How does a small protein hold on to a helical surface made mostly of hydrocarbon? The site on this DUF1016 N-terminal domain-containing protein from Dysosmobacter sp. offers leucines, isoleucines, a valine and alanines, with a lysine and a threonine among them. Such a surface has few side chains that can form hydrogen bonds, so a binder has to cover it while leaving its own polar groups satisfied.

The target sequence is: MKQQNIPCAAAQKGEAMNVKKAADYSVMYRKLTEILARNLSQMDEIYAIGKAVSHRPEKGAAVAAAEFLQTNLPDRTGFSPRNVRRMRDFYKVYENDKLLLRLAMKIGWTLNVVIVEAALARDERK

The starting design, a helical minibinder of 83 residues, is: SEEEEREGLLALLRLAFAALVQAAKSTKRYMRENRDSLSDEERRAYEAYLRSIKAAAREAIAKMRALGGDVSMFLILFAIHIN

Structure prediction before any mutation:
Amino acid sequence: MKQQNIPCAAAQKGEAMNVKKAADYSVMYRKLTEILARNLSQMDEIYAIGKAVSHRPEKGAAVAAAEFLQTNLPDRTGFSPRNVRRMRDFYKVYENDKLLLRLAMKIGWTLNVVIVEAALARDERK
Amino acid sequence: SEEEEREGLLALLRLAFAALVQAAKSTKRYMRENRDSLSDEERRAYEAYLRSIKAAAREAIAKMRALGGDVSMFLILFAIHIN
Repeated sequence: MKQQNIPCAAAQKGEAMNVKKAADYSVMYRKLTEILARNLSQMDEIYAIGKAVSHRPEKGAAVAAAEFLQTNLPDRTGFSPRNVRRMRDFYKVYENDKLLLRLAMKIGWTLNVVIVEAALARDERK
Repeated sequence: SEEEEREGLLALLRLAFAALVQAAKSTKRYMRENRDSLSDEERRAYEAYLRSIKAAAREAIAKMRALGGDVSMFLILFAIHIN
């Protein structure tokens, strides 16, 4: 819930719970909507979602994006908050190396998740 | 160049495979060290995770092979640590 619950009730009524400083994700949501409308390949969509979420550095951005995506695409899987954080991390790993990004996109999401999580585990051993 | 691209793809696949070997080794070690304290549900979750590692490692080897890479050492490491 947050483990913790802040609820998802927040997701259902996001605008009603909008706290001026923390809850205004309207720009992110507009970018996510534009991404979904483009019918990108799976890997290009993942990268674009990760980029859109990365513009908001706080933890709640990935949760808000996940809830937005799940609400708008209820028949698709893969939009858990954890997986959206993976998309943001994938963007962060490759944002400054477009040639390597093109190579990474050819090996598929499953193997990229493995690579990205291994790199983060090394960096976060503290 | 096409050769540089192929080398880069092989490097990424080898990196993914190495991470999968380490994930399999640490998961198996954890399950062994905690055999008496794991619930049946936890044990099944770790076994499902190991199956997903195995599938991902097979995918990495298949992609290496399709690129013309020598997979003989990776098949040995698969057999020892993942399978």

Nothing here is measured in a laboratory: the structures are predicted, and each outcome is a computed judgment of the interface.

At the start, the binder's first helix lies along the target from Leu100 to Ile115, and its second helix meets target Ile107 and Leu111. All mutations are in the binder, and any residue numbered above 83 belongs to the target. Each mutant is built on the current lead and compared with it.

Problem: What does Leu9Phe/Ala56Asn, with changes in the first and second helices, do to the starting design?

Solution: It is predicted to be severely damaging. Leu9 rests against target Leu103 and Lys106, and Ala56 grazes Thr110 and Leu111, but the mutant cannot be placed reliably on the target. A rigid ring may crowd the first spot, or a polar amide may suit the second poorly. The two effects cannot be separated, and the starting design stays.

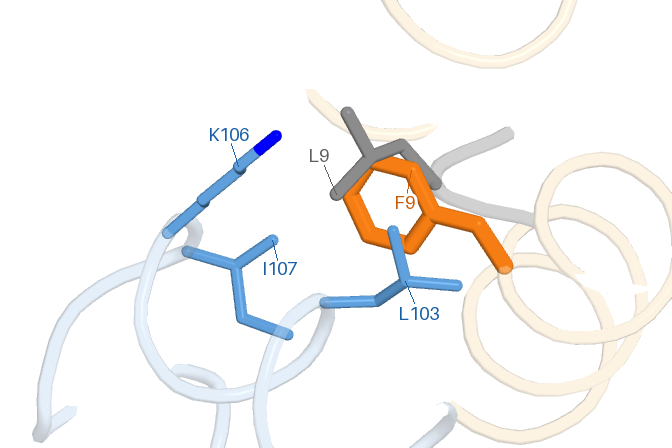
Leu9Phe is shown near target Leu103, Lys106 and Ile107, with the old side chain gray, the new one orange and the target's residues blue. Throughout, dashed lines are the polar contacts of just the one model drawn; only those that persist from model to model count as bonds in the text.

Problem: How does Glu5Gln, near the beginning of the first helix, compare?

Solution: Predicted affinity falls. Glu5 lies against target Leu103 and forms a salt bridge with Lys106. Glutamine keeps the Leu103 contact but offers the lysine only a neutral hydrogen bond. Since the two side chains have nearly the same shape, the missing charge is the likely cause. Glu5 is retained.

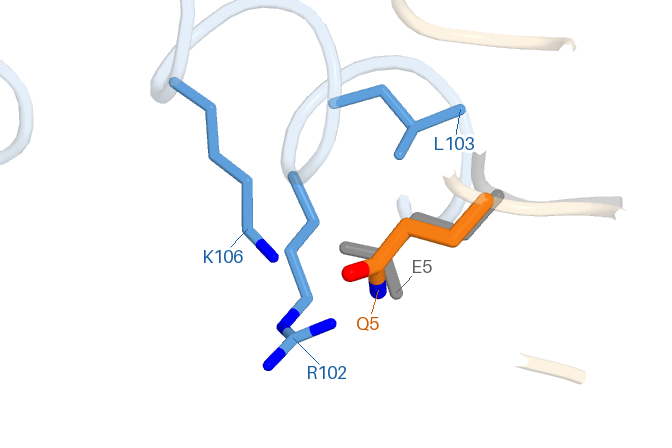
Glu5Gln is shown with target Arg102, Leu103 and Lys106.

Problem: What follows from Tyr49Asp/His81Asn, in the second and third helices?

Solution: Computed binding goes up. Neither position has a lasting contact with the target before or after, so the interface does not explain the gain. Trading rings for small polar groups may affect the binder's own fold or surface charge. Both mutations pass into the current lead.

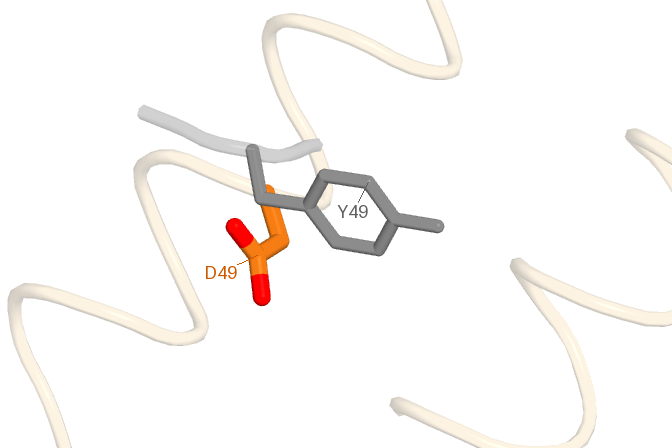
Tyr49Asp is shown with no target residue near enough to draw.

Problem: How does the design respond to Leu9Ala/Ala16Val, both in the first helix?

Solution: Predicted affinity falls steeply. In the current lead, Leu9 covers target Leu103 and Lys106, while Ala16 sits against Leu111 and Ile115. The mutant has no dependable bound arrangement. Shortening one side chain could leave a gap, and branching the other could push the helices apart. Neither mutation is kept.

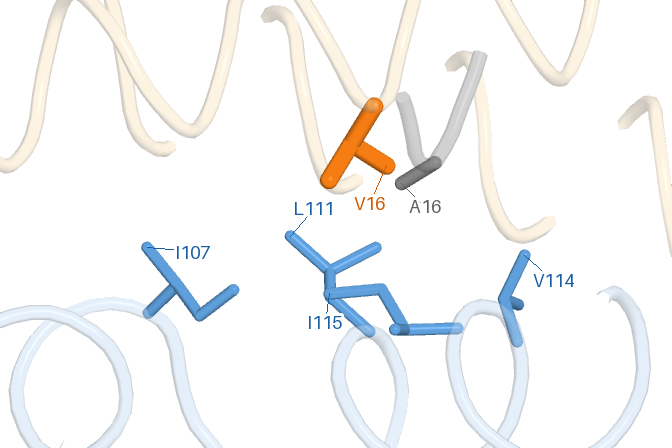
Ala16Val is shown with target Ile107, Leu111, Val114 and Ile115.

Problem: What is the effect of Leu12Glu, in the first helix?

Solution: This mutation is predicted to be highly damaging. Leu12 nestles among target Leu100, Leu103 and Ala104, and with glutamate there the model finds no convincing complex. A carboxylate among these nonpolar groups would give up its water without gaining a partner, which probably accounts for the loss. Leu12 stays.

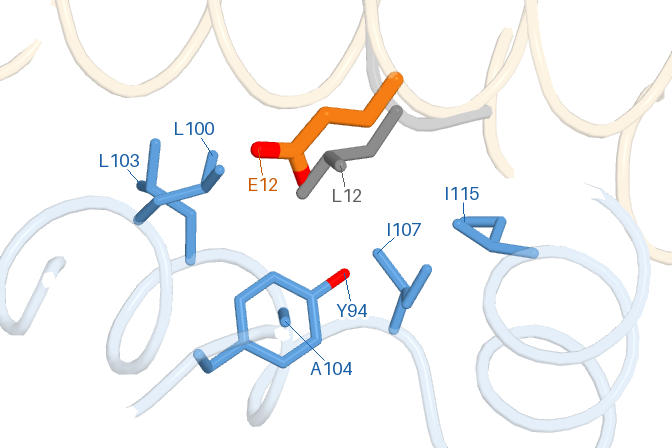
Leu12Glu, overlaid on the earlier design's pose, is shown with target Tyr94, Leu100, Leu103, Ala104, Ile107 and Ile115.

Problem: What happens with Glu5Leu?

Solution: Computed binding goes down sharply. Leucine touches both target Leu103 and Lys106, but it cannot form the salt bridge, and binder Leu12 also loses its contact with Ala104. Together with the glutamine result, this suggests that nonpolar contact is a poor substitute for charge pairing here. The current lead keeps its glutamate.

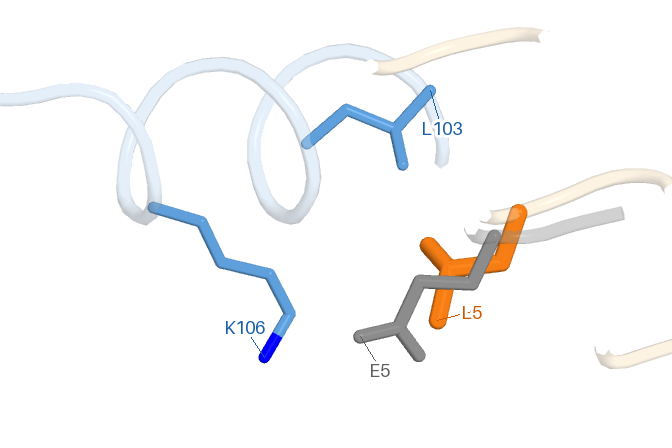
Glu5Leu is shown beside target Leu103 and Lys106.

Problem: Does Leu9Ile, an exchange of isomers, make a difference?

Solution: It is predicted to be advantageous. Isoleucine meets the same target residues as leucine, Leu103 and Lys106, so the contacts alone do not reveal why. Its branch lies closer to the backbone, which may fit better against the target leucine and the hydrocarbon stem of the lysine. Ile9 joins the current lead.

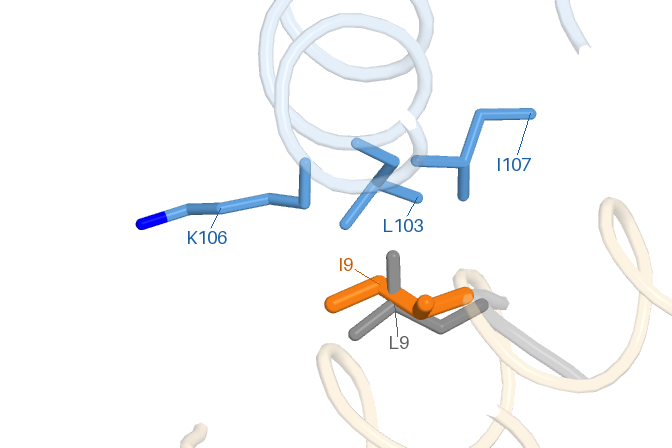
Leu9Ile is shown with target Leu103, Lys106 and Ile107.

Problem: What comes of Ser26Asp/Ile82Ala, in the first and third helices?

Solution: Predicted affinity falls. Neither position engages the target steadily in either design, and the one new contact, binder Glu5 leaning on target Lys106, does not account for a decline. An effect on the binder's own helices is possible. The pair is dropped.

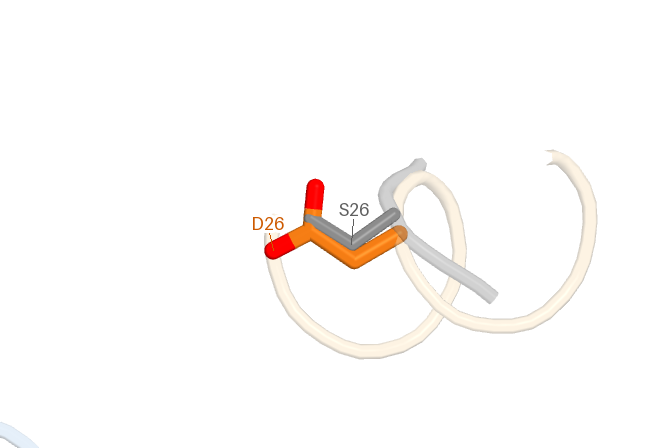
Ser26Asp is shown, with no target residue within drawing range.

Problem: How does Glu59Tyr/Ala60Gln, at adjacent positions in the second helix, fare?

Solution: The pair is predicted to be very damaging. Glu59 and Ala60 both lie against target Leu111, and the mutant has no trustworthy placement on the target. Both replacements are larger, so crowding around that leucine is plausible, though either mutation could be responsible. The current lead is unchanged.

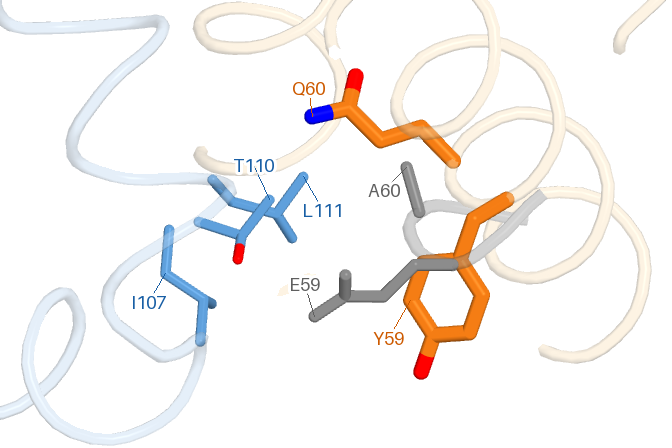
Glu59Tyr/Ala60Gln is shown with target Ile107, Thr110 and Leu111.

Problem: What does Leu20Phe/Lys63Glu do, with one change in each of the first two helices?

Solution: Computed binding goes down a long way. In the current lead, Leu20 touches target Val114, and Lys63 lies along Ile107 and hydrogen bonds to its backbone. No reliable complex emerges for the mutant. Glutamate cannot donate that hydrogen bond, and phenylalanine needs more room than leucine, so both are suspects. Neither is carried forward.

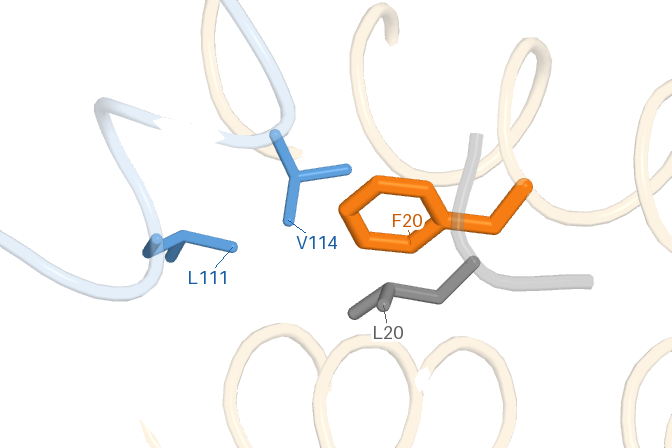
Leu20Phe is shown with target Leu111 and Val114.

Problem: What is the result of Ala16Ile?

Solution: A large fall in affinity is predicted. The methyl group of Ala16 fits against target Leu111 and Ile115, and with isoleucine the binder's placement becomes uncertain. The helices probably approach too closely here for a branched side chain, which would also fit the earlier mutant containing Ala16Val. Alanine remains.

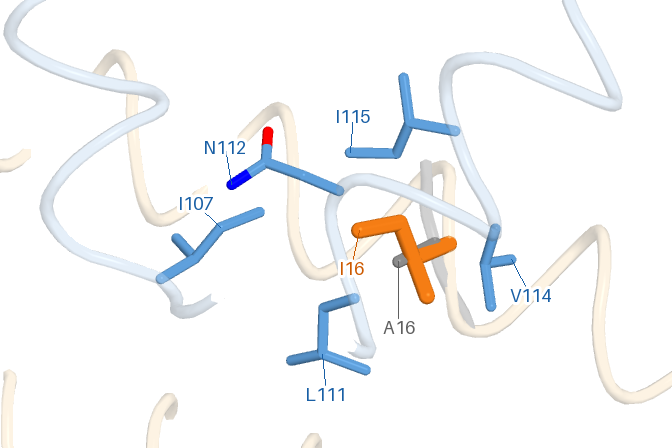
Ala16Ile, superimposed on the earlier design's pose, is shown with target Ile107, Leu111, Asn112, Val114 and Ile115.

Problem: How does Leu20Phe behave on its own?

Solution: It is predicted to be strongly damaging. Where leucine rests on target Val114, phenylalanine leaves the model without a credible complex, perhaps because the flat ring cannot fit the same space. This mutation alone could therefore explain the Leu20Phe/Lys63Glu result, leaving the effect of Lys63Glu unknown. Leu20 is kept.

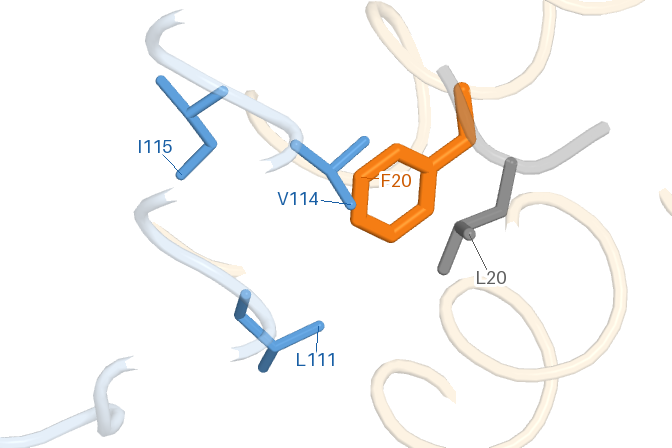
Leu20Phe is shown with target Leu111, Val114 and Ile115.

Problem: What about Glu2Ala/Leu75Glu, in the first and third helices?

Solution: The pair is predicted to be tolerated, with computed binding about level. Neither position makes a persistent target contact before or after, consistent with the lack of change. The current lead continues without these mutations.

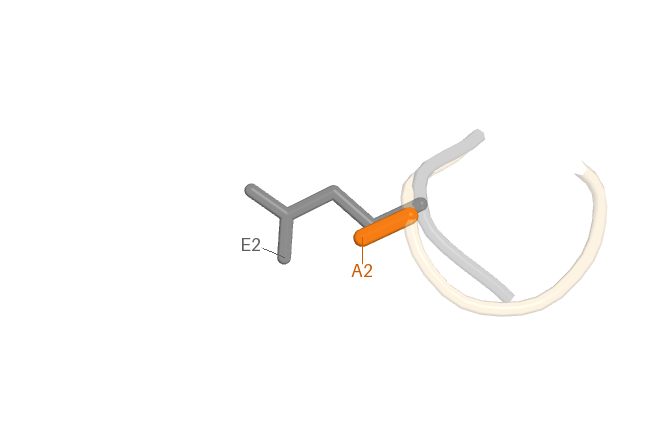
Glu2Ala is shown without target residues, as none lies close enough.

Problem: What happens when two glutamates are replaced in Glu5Leu/Glu59Ile?

Solution: Predicted affinity falls heavily. Leu5 has no salt bridge to target Lys106 and only brushes Leu103. Ile59 touches Leu111 as the glutamate does, but binder Lys63 loses its hydrogen bond to the Ile107 backbone. Glu5Leu alone is very damaging in the earlier prediction, so Glu59Ile cannot be judged from this pair. Both glutamates stay.

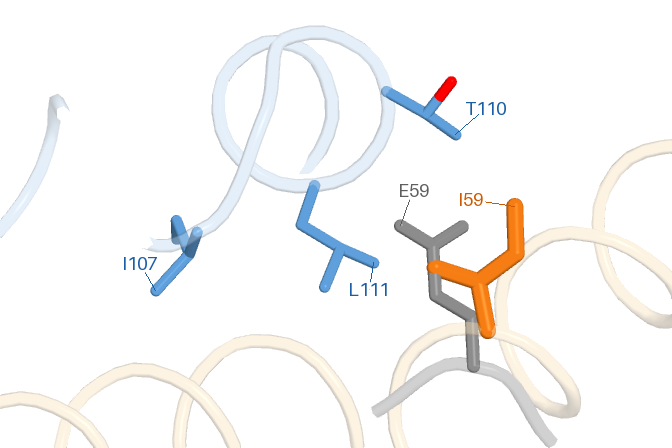
Glu59Ile is shown with target Ile107, Thr110 and Leu111.

Problem: How does Glu5Ile/Leu20Phe compare with the current lead?

Solution: Computed binding goes far down. The current lead uses Glu5 against target Leu103 and Lys106, and Leu20 against Val114, whereas the mutant settles into no clear bound position. Isoleucine cannot pair with the lysine's charge, but Leu20Phe is sufficient for a loss this large, so little is learned about Glu5Ile. The mutant is set aside.

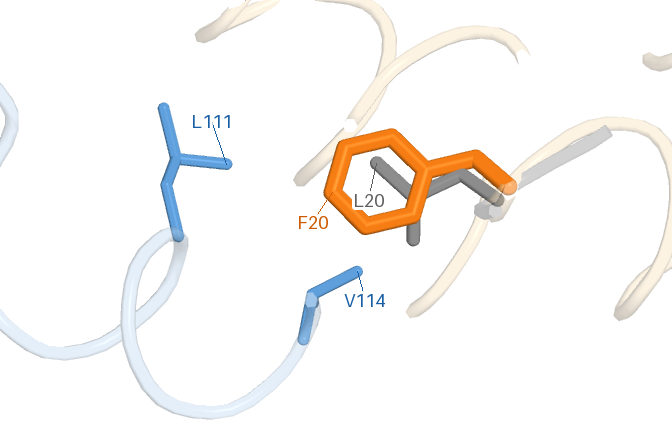
Leu20Phe, placed on the earlier design's pose, is shown with target Leu111 and Val114.

Problem: What is the effect of Ile9Leu/Gln22Ala, both in the first helix?

Solution: It is predicted to be damaging. The restored leucine still touches target Leu103 and Lys106, and position 22 has no regular target contact with either side chain. Elsewhere, binder Lys63 gains contact with Leu111, while Leu15 loses Ile115. The decline agrees with the earlier preference for isoleucine at position 9, although Gln22Ala may contribute. Ile9 and Gln22 remain.

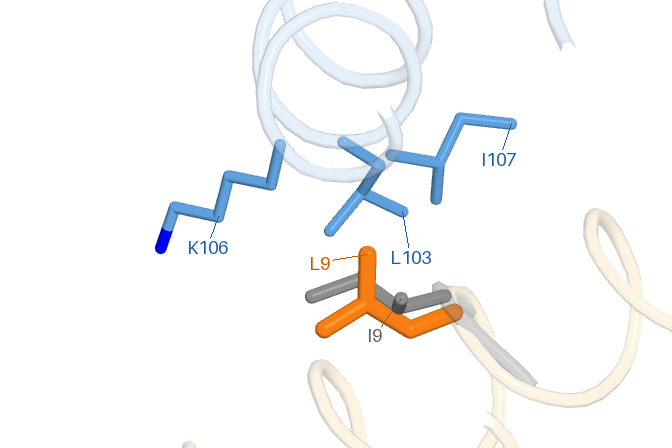
Ile9Leu is shown with target Leu103, Lys106 and Ile107.

Problem: What does Leu15Trp/Ala19Phe do, with its changes one helical turn apart?

Solution: Predicted affinity falls by a wide margin. Trp15 keeps the leucine's contact with target Ile115 and adds Ala118, and Phe19 presses on Val114 and Ala118, which alanine only skims. Binder Glu5 also gains contact with Lys106, and Lys63 with Leu111. However, Ala16 loses Leu111, and Lys63 loses its hydrogen bond to the Ile107 backbone. One or both rings may shift the binder, gaining contact locally at the expense of the central fit. Neither is adopted.

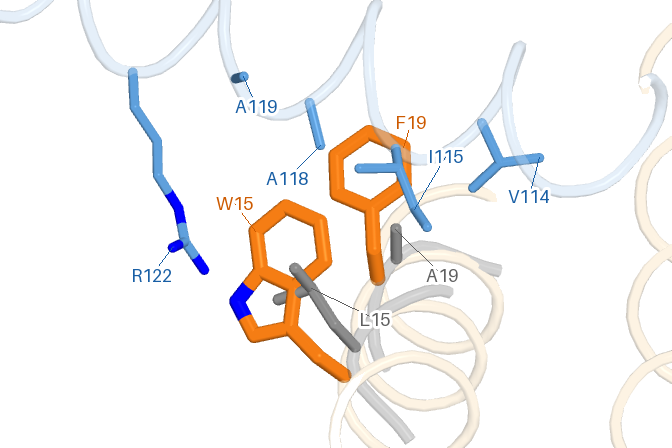
Leu15Trp/Ala19Phe is shown with target Val114, Ile115, Ala118, Ala119 and Arg122.

Problem: What follows from Glu2Ala/Ala19Ile, both in the first helix?

Solution: Computed binding goes up. Ala19 hardly reaches target Val114 and Ala118, whereas isoleucine sits against both and against Ile115 too. Position 2 still has no stable target contact. Filling a nonpolar gap with a medium-sized side chain is the likeliest explanation, though Ala19Ile is not tested alone. Both mutations enter the current lead.

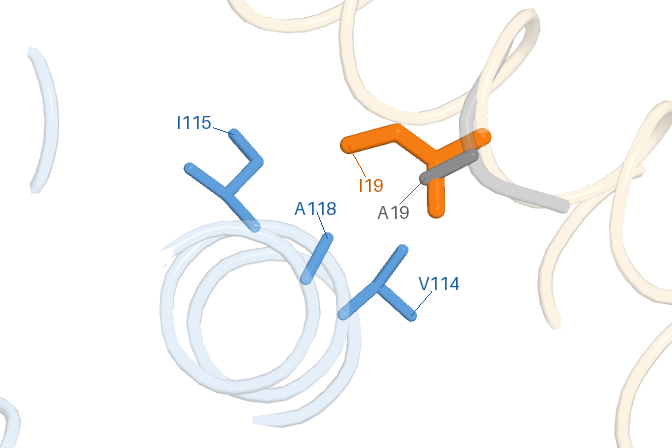
Ala19Ile is shown with target Val114, Ile115 and Ala118.

The best design overall carries Glu2Ala/Leu9Ile/Ala19Ile/Tyr49Asp/His81Asn. Its predicted binding is far better than that of the start, and its interface is modelled with confidence.

Its sequence is: SAEEEREGILALLRLAFAILVQAAKSTKRYMRENRDSLSDEERRAYEADLRSIKAAAREAIAKMRALGGDVSMFLILFAININ

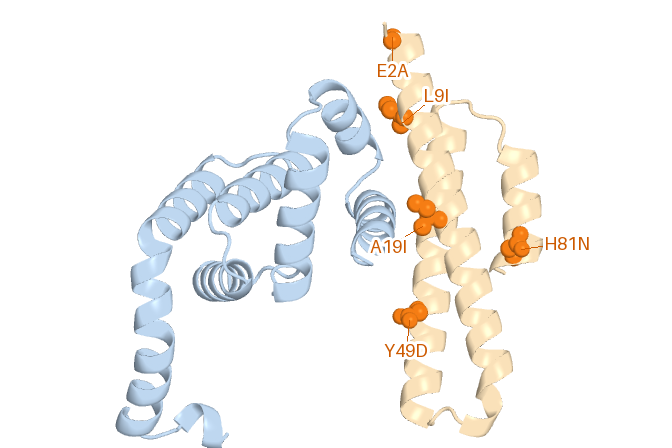
The whole final complex is shown with the target pale blue, the binder pale orange and the side chains that differ from the start as orange spheres.

For this target, the predictions favor a closely fitted aliphatic stripe along the binder's first helix. Leu12 lies at its center, against target Leu100, Leu103, Ala104, Ile107 and Ile115, flanked by Leu13 on Ile107 and Leu15 on Ile115. Isoleucine is preferred to leucine at position 9, beside target Lys106, and appears to suit position 19, over Val114, Ile115 and Ala118. Position 16 favors a small alanine against Leu111 and Ile115, and position 20 favors leucine on Val114.

At the edge, glutamate is favored at position 5, probably for its charge near target Lys106, although the final model retains only its contact with Leu103. In the second helix, binder Glu59 and Ala60 cover target Leu111, and Lys63 hydrogen bonds to the Ile107 backbone, though none of the three is tested singly.

The predictions argue against an acid at position 12, a bulky branched side chain at 16, phenylalanine at 20 and loss of the charge at 5. Every mutant that adds an aromatic ring at the interface also fares much worse, although most carry a second mutation. Extra hydrophobic bulk seems to be favored only where there is room to receive it.